# Side-chain changes in a minibinder against arsenate reductase

The target is arsenate reductase from Gammaproteobacteria.

Target sequence: MKLEPVRLLFLCTHNACRSQLAEALTRHLAGPEIEVASAGSQPSRELHPLTLKILSERQIDHSNLYSKSWDQLSDFDPDIVITVCDQAAGESCPVWFGKAIKAHWGLPDPSRIDDAEQQNKIVSHVMKTLDNRISRLLASNITTLDKQALSELLHQLEKC

Starting binder sequence: SQAEYNKYYRYYQRSRRRLAVLRRKLRDPKLPKDSENYRNAARQYAAYQARKKALEAKLRELAQ

Backbone model:
Amino acid sequence: MKLEPVRLLFLCTHNACRSQLAEALTRHLAGPEIEVASAGSQPSRELHPLTLKILSERQIDHSNLYSKSWDQLSDFDPDIVITVCDQAAGESCPVWFGKAIKAHWGLPDPSRIDDAEQQNKIVSHVMKTLDNRISRLLASNITTLDKQALSELLHQLEKC
Amino acid sequence: SQAEYNKYYRYYQRSRRRLAVLRRKLRDPKLPKDSENYRNAARQYAAYQARKKALEAKLRELAQ
Repeated sequence: MKLEPVRLLFLCTHNACRSQLAEALTRHLAGPEIEVASAGSQPSRELHPLTLKILSERQIDHSNLYSKSWDQLSDFDPDIVITVCDQAAGESCPVWFGKAIKAHWGLPDPSRIDDAEQQNKIVSHVMKTLDNRISRLLASNITTLDKQALSELLHQLEKC
Repeated sequence: SQAEYNKYYRYYQRSRRRLAVLRRKLRDPKLPKDSENYRNAARQYAAYQARKKALEAKLRELAQ
């Protein structure tokens, strides 16, 4: 049994919604082979109420979530960094300068939607997309993949 | 070495904290035992128990 986990970091600007949902869902689905965290380049310092609402509705544990700067994770040393900002909509994404495998899983930002019905549709889409991508990642036994294969898998999953 | 011991001790403590969360979830009467969330928590609990046991053995080895 390999005792060192693969360390996965989800990154966005504010670390208030999308990256927190990704962290919580990964922790909910994964076993001890994955250690997951999230951070922001400009953290809001608070979780968005929508984050707490959807995780509670889905019965996903969120007791340890908090908004934080990537600077506060100095000892995490990720193997994988995934940005979740919506580049297609013109949102700037933080750039990770470390040696981690990098991928981009862009997601629309539900916290920017004023209309409640549309906001619910967007957050449901975000959760479904994350569930699909994370479930496929976990099913691939990522602890056994070499660096090139893992990078290819991560980039293929951004199309889901 | 002390650095190696400290690394595995952090992994051990993470496993203990996860087991505590999972234990509370599995004992929650509001979570149906035939639900996907219950089955997932039970699977994770077994995996974290096995890892905790392996980490205990590793820490014992390093303490020698």

All structures and outcomes here are computed rather than measured, with each effect obtained by comparing predicted interfaces.

## The target's N-terminus and Glu35

Round 1 tests A50G in helix 2 of the binder, with no predicted change. Ala50 only grazes target Met1, and glycine makes no lasting contact, so the methyl group appears to contribute little. The starting design remains the incumbent, the best design so far and the basis of the next round.

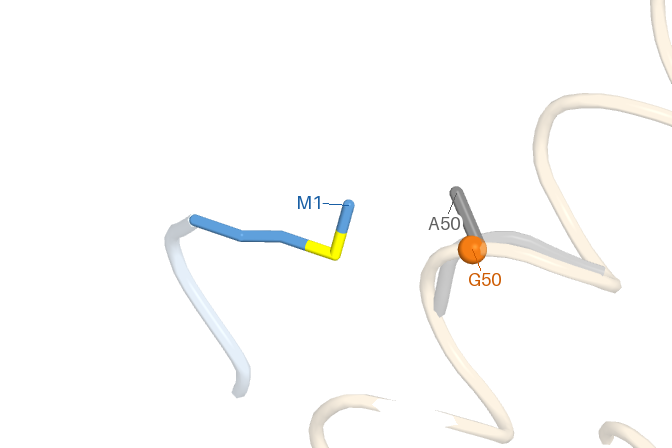
A50G beside target Met1, with the old side chain in gray, the new one in orange and target residues in blue. Throughout, dashed lines are the polar contacts of just the one model drawn; only those that persist from model to model count as bonds in the text.

In round 2, Y11T/K25Q leaves the prediction about level and is not kept. Both sites lie in helix 1. Tyr11 rests against target Glu4 and Pro5, whereas threonine hydrogen-bonds to target Glu4 and Arg7, perhaps offsetting the lost packing and the polar links that binder Lys7 and Tyr8 give up. Position 25 stays peripheral with either side chain.

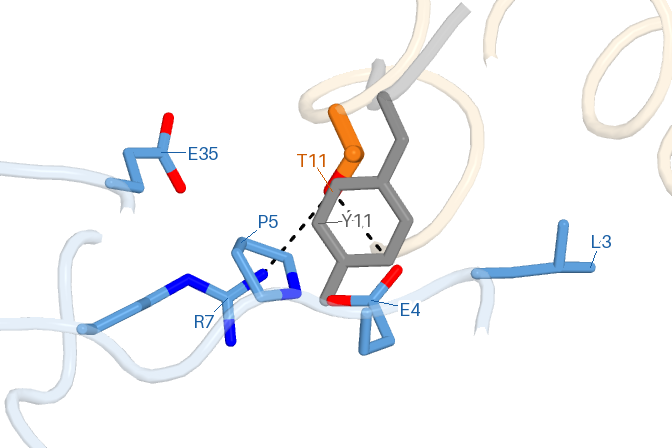
Y11T with target Glu4, Pro5 and Arg7.

Round 3 introduces R14I in helix 1, a predicted gain that becomes the incumbent. Arg14 hydrogen-bonds to the backbone of target Pro32 and lies against Glu35, which isoleucine merely brushes. The local contacts therefore do not explain the gain, although binder Gln44 and Arg51 pick up bonds to the backbone of target Arg27 and Pro32, respectively.

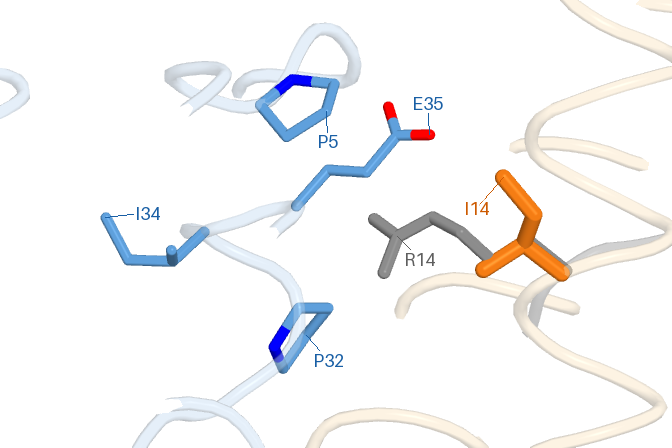
R14I with target Pro32, Ile34 and Glu35.

## Binder position 37 and the face of helix 1

N37S, in round 4, gives a predicted loss. From helix 2, Asn37 hydrogen-bonds to target His28 and to the backbone of target Arg58. Serine makes neither bond and only skims Gln59. It is also polar, but probably too short to span the two partners as the amide does.

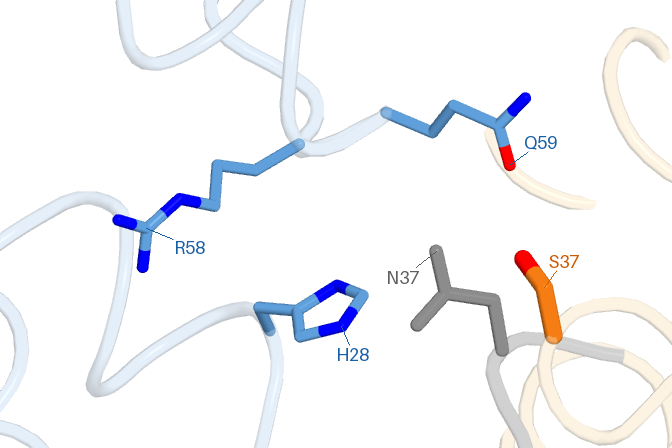
N37S with target His28, Arg58 and Gln59.

Round 5 combines R18E/N37W and also yields a predicted loss. Glu18 retains the packing of Arg18 against target Arg27 and adds a salt bridge, replacing like charges with complementary ones. Trp37, however, forfeits both asparagine bonds and makes only glancing contact with target Arg58 and Gln59. Position 37 is the likelier cause, and the value of Glu18 alone is unknown.

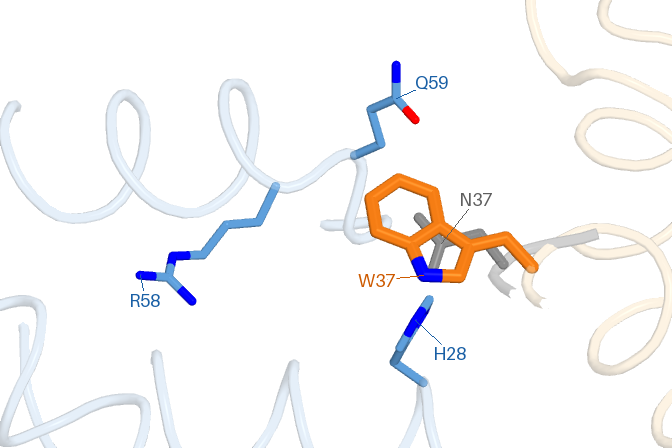
N37W with target His28, Arg58 and Gln59.

For R10Y/Y11L in round 6, the result is a predicted loss. The salt bridge from binder Arg10 to target Glu35 becomes a hydrogen bond from neutral tyrosine. Leu11 still meets target Pro5 but not Glu4, and binder Tyr8 also stops packing against Glu4. Either mutation could loosen the hold of helix 1 on these acidic residues.

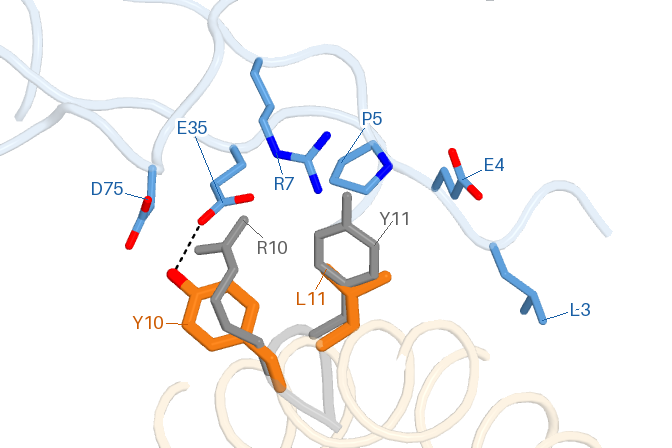
Y11L and R10Y with target Glu4, Pro5 and Glu35.

## The surface from target Leu3 to Pro32

Round 7 makes two helix 2 mutations, Y48F/L55Y, with essentially no predicted effect, and the incumbent stands. Phe48 covers target Gly31 and Pro32 just as tyrosine does, suggesting that the hydroxyl is dispensable. Tyr55 preserves the leucine's contact with target Leu3 and adds a bond to its backbone, without evident benefit.

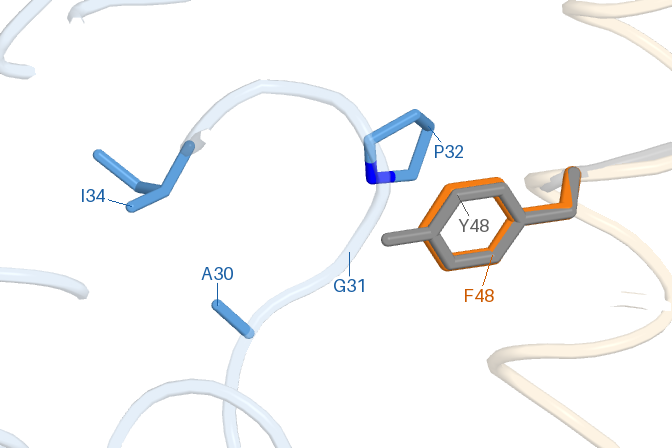
Y48F with target Ala30, Gly31 and Pro32.

With Y11W/Q44D, round 8 produces a large predicted loss. The model cannot place this binder reliably, so its contacts are unknown. In the incumbent, Tyr11 lies on target Glu4 and Pro5, while Gln44 bonds to the backbone of target Arg27, His28 and Ala30, where a helix ends. Aspartate cannot donate hydrogen bonds to the carbonyls typically exposed at such a site, and tryptophan may be too bulky, but the two effects cannot be separated.

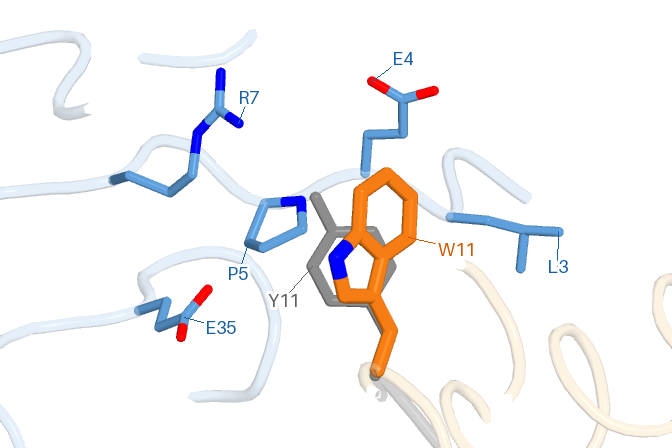
Y11W, laid onto the earlier design's pose, with target Glu4, Pro5 and Arg7.

Round 9 pairs Y48F/R51Y for a predicted gain, and both mutations are carried forward. Phe48 again sits on target Gly31 and Pro32. Arg51 bonds to the backbone of target Lys2, Leu3 and Pro32; tyrosine keeps only the Leu3 bond but packs against Met1 as well as Leu3 and Pro32. An aromatic ring plausibly suits this nonpolar cluster. Round 7 points toward Tyr51 as the main contributor, though neither mutation is tested alone.

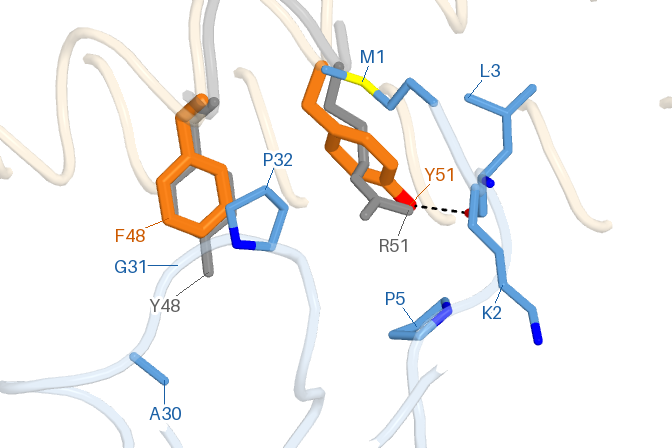
R51Y and Y48F with target Met1, Leu3, Gly31 and Pro32.

## Target His28 and the neighboring loops

A predicted loss follows N37R/Q44R in round 10. Arg37 exchanges the asparagine's two bonds for one to target Gln59. Arg44 retains the glutamine's bonds to the backbone of target His28 and Ala30, drops that to Arg27, and lays its long side chain along His28, Leu29 and Ala30. The disruption looks greater at position 37.

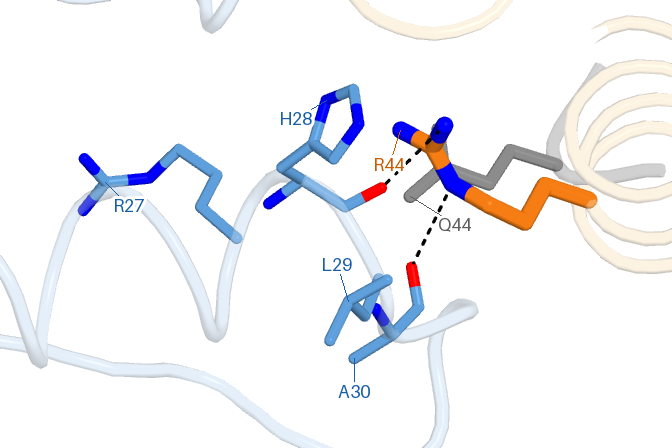
Q44R with target Arg27, His28, Leu29 and Ala30.

Round 11, N37D/R43Y, likewise ends in a predicted loss. Neither arginine nor tyrosine at binder position 43 holds a stable contact here, while Asp37 is only marginally in touch with target His28. Aspartate has nearly the shape of asparagine but lacks its donor group, which suggests that position 37 needs the right hydrogen-bonding chemistry as well as the right length.

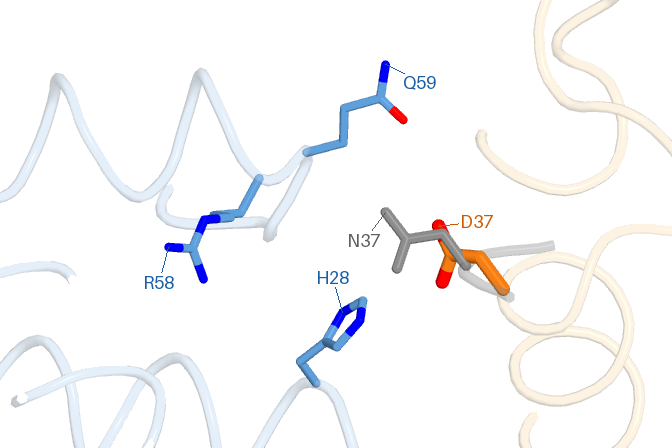
N37D with target His28, Arg58 and Gln59.

In round 12, A47E/Y51E brings a large predicted loss, with no trustworthy binding mode to inspect. In the incumbent, Ala47 and Tyr51 both rest on target Pro32, and the tyrosine also covers Met1 and Leu3. Two carboxylates would be costly to bury on this nonpolar surface and might be repelled by nearby target Glu33.

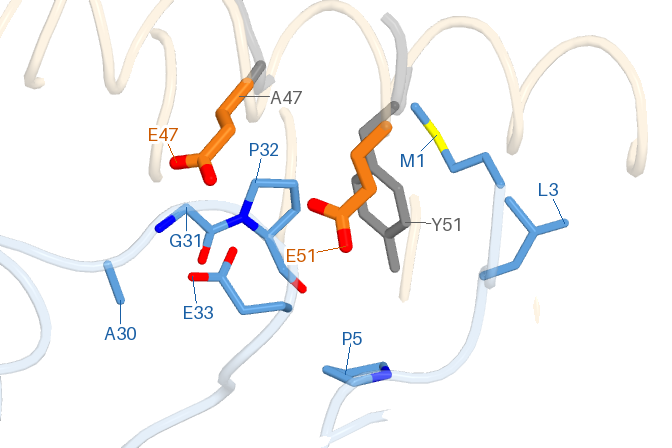
Y51E and A47E, laid onto the earlier design's pose, with target Met1, Leu3, Pro32 and Glu33.

Round 13 tries Y11M/N37S and returns a predicted loss. Met11 lies against target Leu3 and Glu4 instead of Glu4 and Pro5, and the salt bridge from binder Arg10 to target Glu35 disappears. Ser37 again misses both asparagine bonds. Since N37S is unfavorable by itself in round 4, the result says little about methionine.

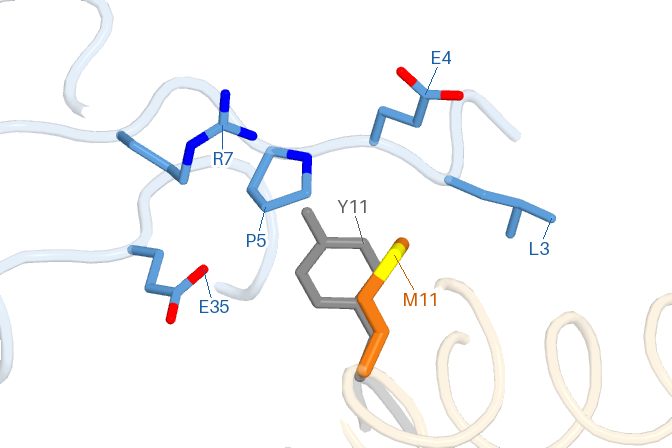
Y11M with target Leu3, Glu4, Pro5 and Glu35.

## Around target Glu4, Leu29 and Pro32

K7H/A47M, in round 14, is predicted to be neutral and is not adopted. In helix 1, His7 still packs against target Glu4, with a hydrogen bond in place of the lysine's salt bridge. Met47 extends the alanine's contact with target Pro32 to Gly31. There appears to be room for a longer nonpolar side chain at position 47, though the pair offers no net advantage.

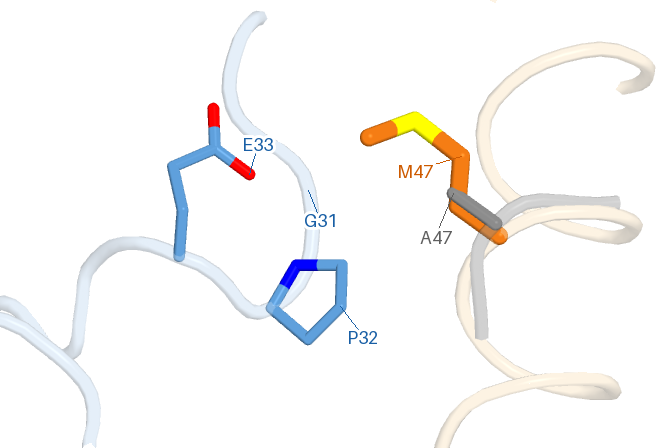
A47M with target Gly31, Pro32 and Glu33.

Round 15 examines K25Q/N40F, and the prediction hardly moves, so the incumbent is retained. Gln25, like lysine, only brushes target His28 and Gln59. Phe40 trades the asparagine's bond to the backbone of target His28 for packing on Leu29. Binder Asn37 and Gln44 also lose their bonds to His28, so new nonpolar contact may be compensating for lost polar contact.

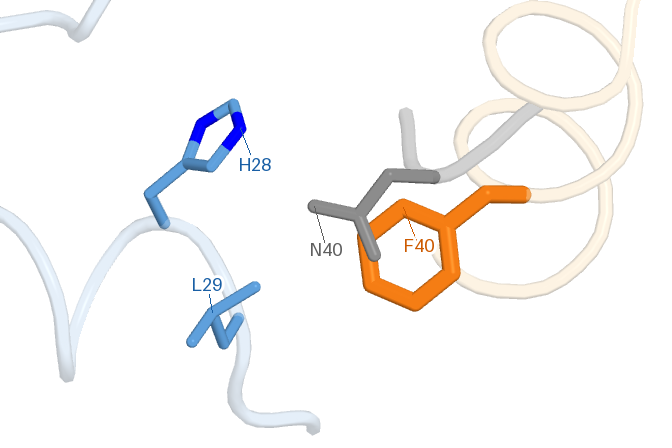
N40F with target His28 and Leu29.

Tested alone in round 16, N37R causes a predicted loss. Arginine again bonds to target Gln59 rather than to His28 and the Arg58 backbone. It can donate hydrogen bonds but is probably too long for the asparagine's geometry. This mutation could by itself account for the direction of round 10, leaving the effect of Arg44 unresolved.

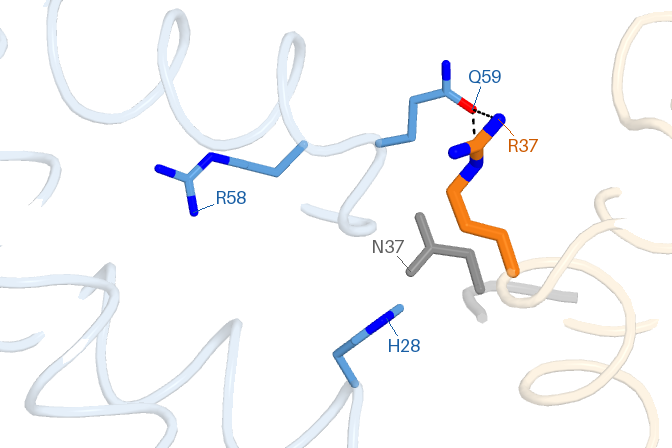
N37R with target His28, Arg58 and Gln59.

Round 17 shortens two side chains with K7A/L55A, resulting in a large predicted loss. Ala7 gives up both the packing and the salt bridge with target Glu4, and binder Tyr8 loses its hold on that residue too. Ala55 scarcely reaches target Leu3, although binder Ala54 now contacts it. Thinning the contacts on both sides of the target's N-terminal loop probably explains the size of the effect.

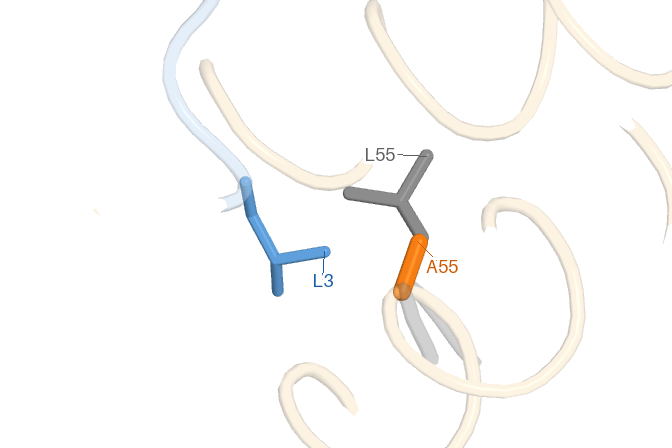
L55A with target Leu3.

The reversion I14R in round 18 makes no appreciable predicted difference, and isoleucine stays. Arg14 bonds to the backbone of target Pro32 and Ile34 and packs against Glu35, far more contact than isoleucine makes. The advantage of isoleucine in round 3 may therefore depend on the surrounding sequence, which now includes Phe48 and Tyr51.

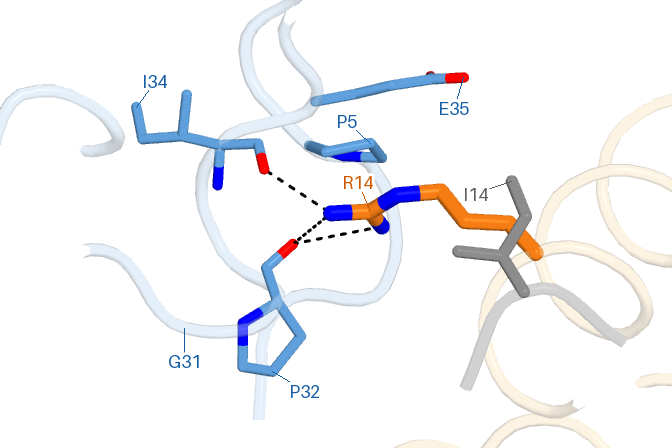
I14R with target Pro32, Ile34 and Glu35.

Round 19 applies K7Y/Q44I, a predicted gain that replaces the incumbent. Tyr7 packs against target Glu4 without the lysine's salt bridge. Ile44 abandons the glutamine's three backbone bonds and sits against target Leu29 and Ala30. Binder Tyr11 also shifts from target Glu4 to Glu35, where it packs and hydrogen-bonds. Nonpolar packing may be worth more here than the polar links it replaces, but neither mutation can be credited separately.

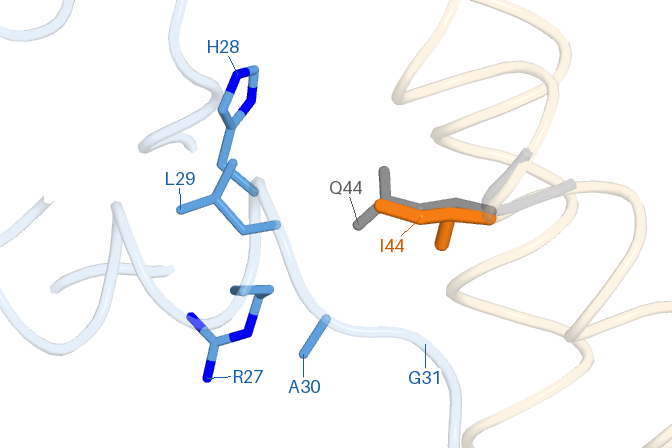
Q44I with target Arg27, His28, Leu29 and Ala30.

## The complete interface

The best design overall carries K7Y/R14I/Q44I/Y48F/R51Y. It shows a large predicted gain over the starting design, and its interface is modelled with confidence.

Final binder sequence: SQAEYNYYYRYYQISRRRLAVLRRKLRDPKLPKDSENYRNAARIYAAFQAYKKALEAKLRELAQ

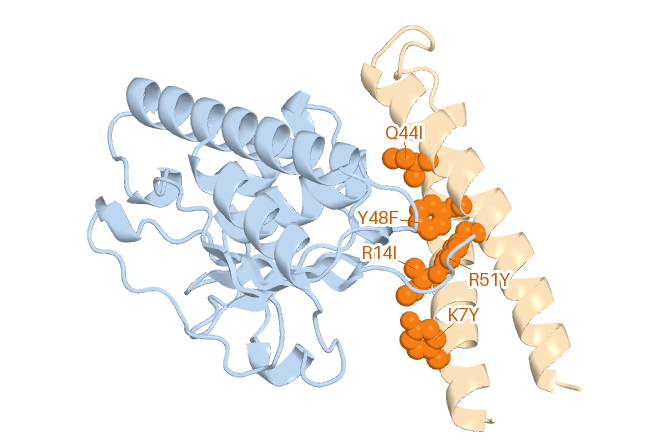
The whole final complex, with the target in pale blue, the binder in pale orange and side chains that differ from the start as orange spheres.

The predictions favor a binder whose second helix covers the target's nonpolar surface at Met1, Leu3 and Leu29 to Pro32. Isoleucine at binder position 44, alanine or methionine at 47, phenylalanine at 48, tyrosine at 51 and leucine or tyrosine at 55 all fit this role. Pairs of mutations that put acidic residues at 44, or at 47 and 51, give large predicted losses.

The clearest polar preference is for Asn37, which links target His28 to the backbone of Arg58. Serine and arginine are each unfavorable alone, and tryptophan and aspartate are unfavorable in the pairs tested.

On helix 1, the predictions favor a side chain at position 7 large enough to pack on target Glu4, with no need for a positive charge. The best design also keeps Tyr8 against target Leu3 and Glu4, Arg10 paired with target Glu35, and Tyr11 between target Pro5 and Glu35. Binder positions 14, 25, 40 and 50 appear more permissive. Reducing positions 7 and 55 to alanine together is best avoided, and extra hydrogen bonds do not by themselves ensure stronger predicted binding.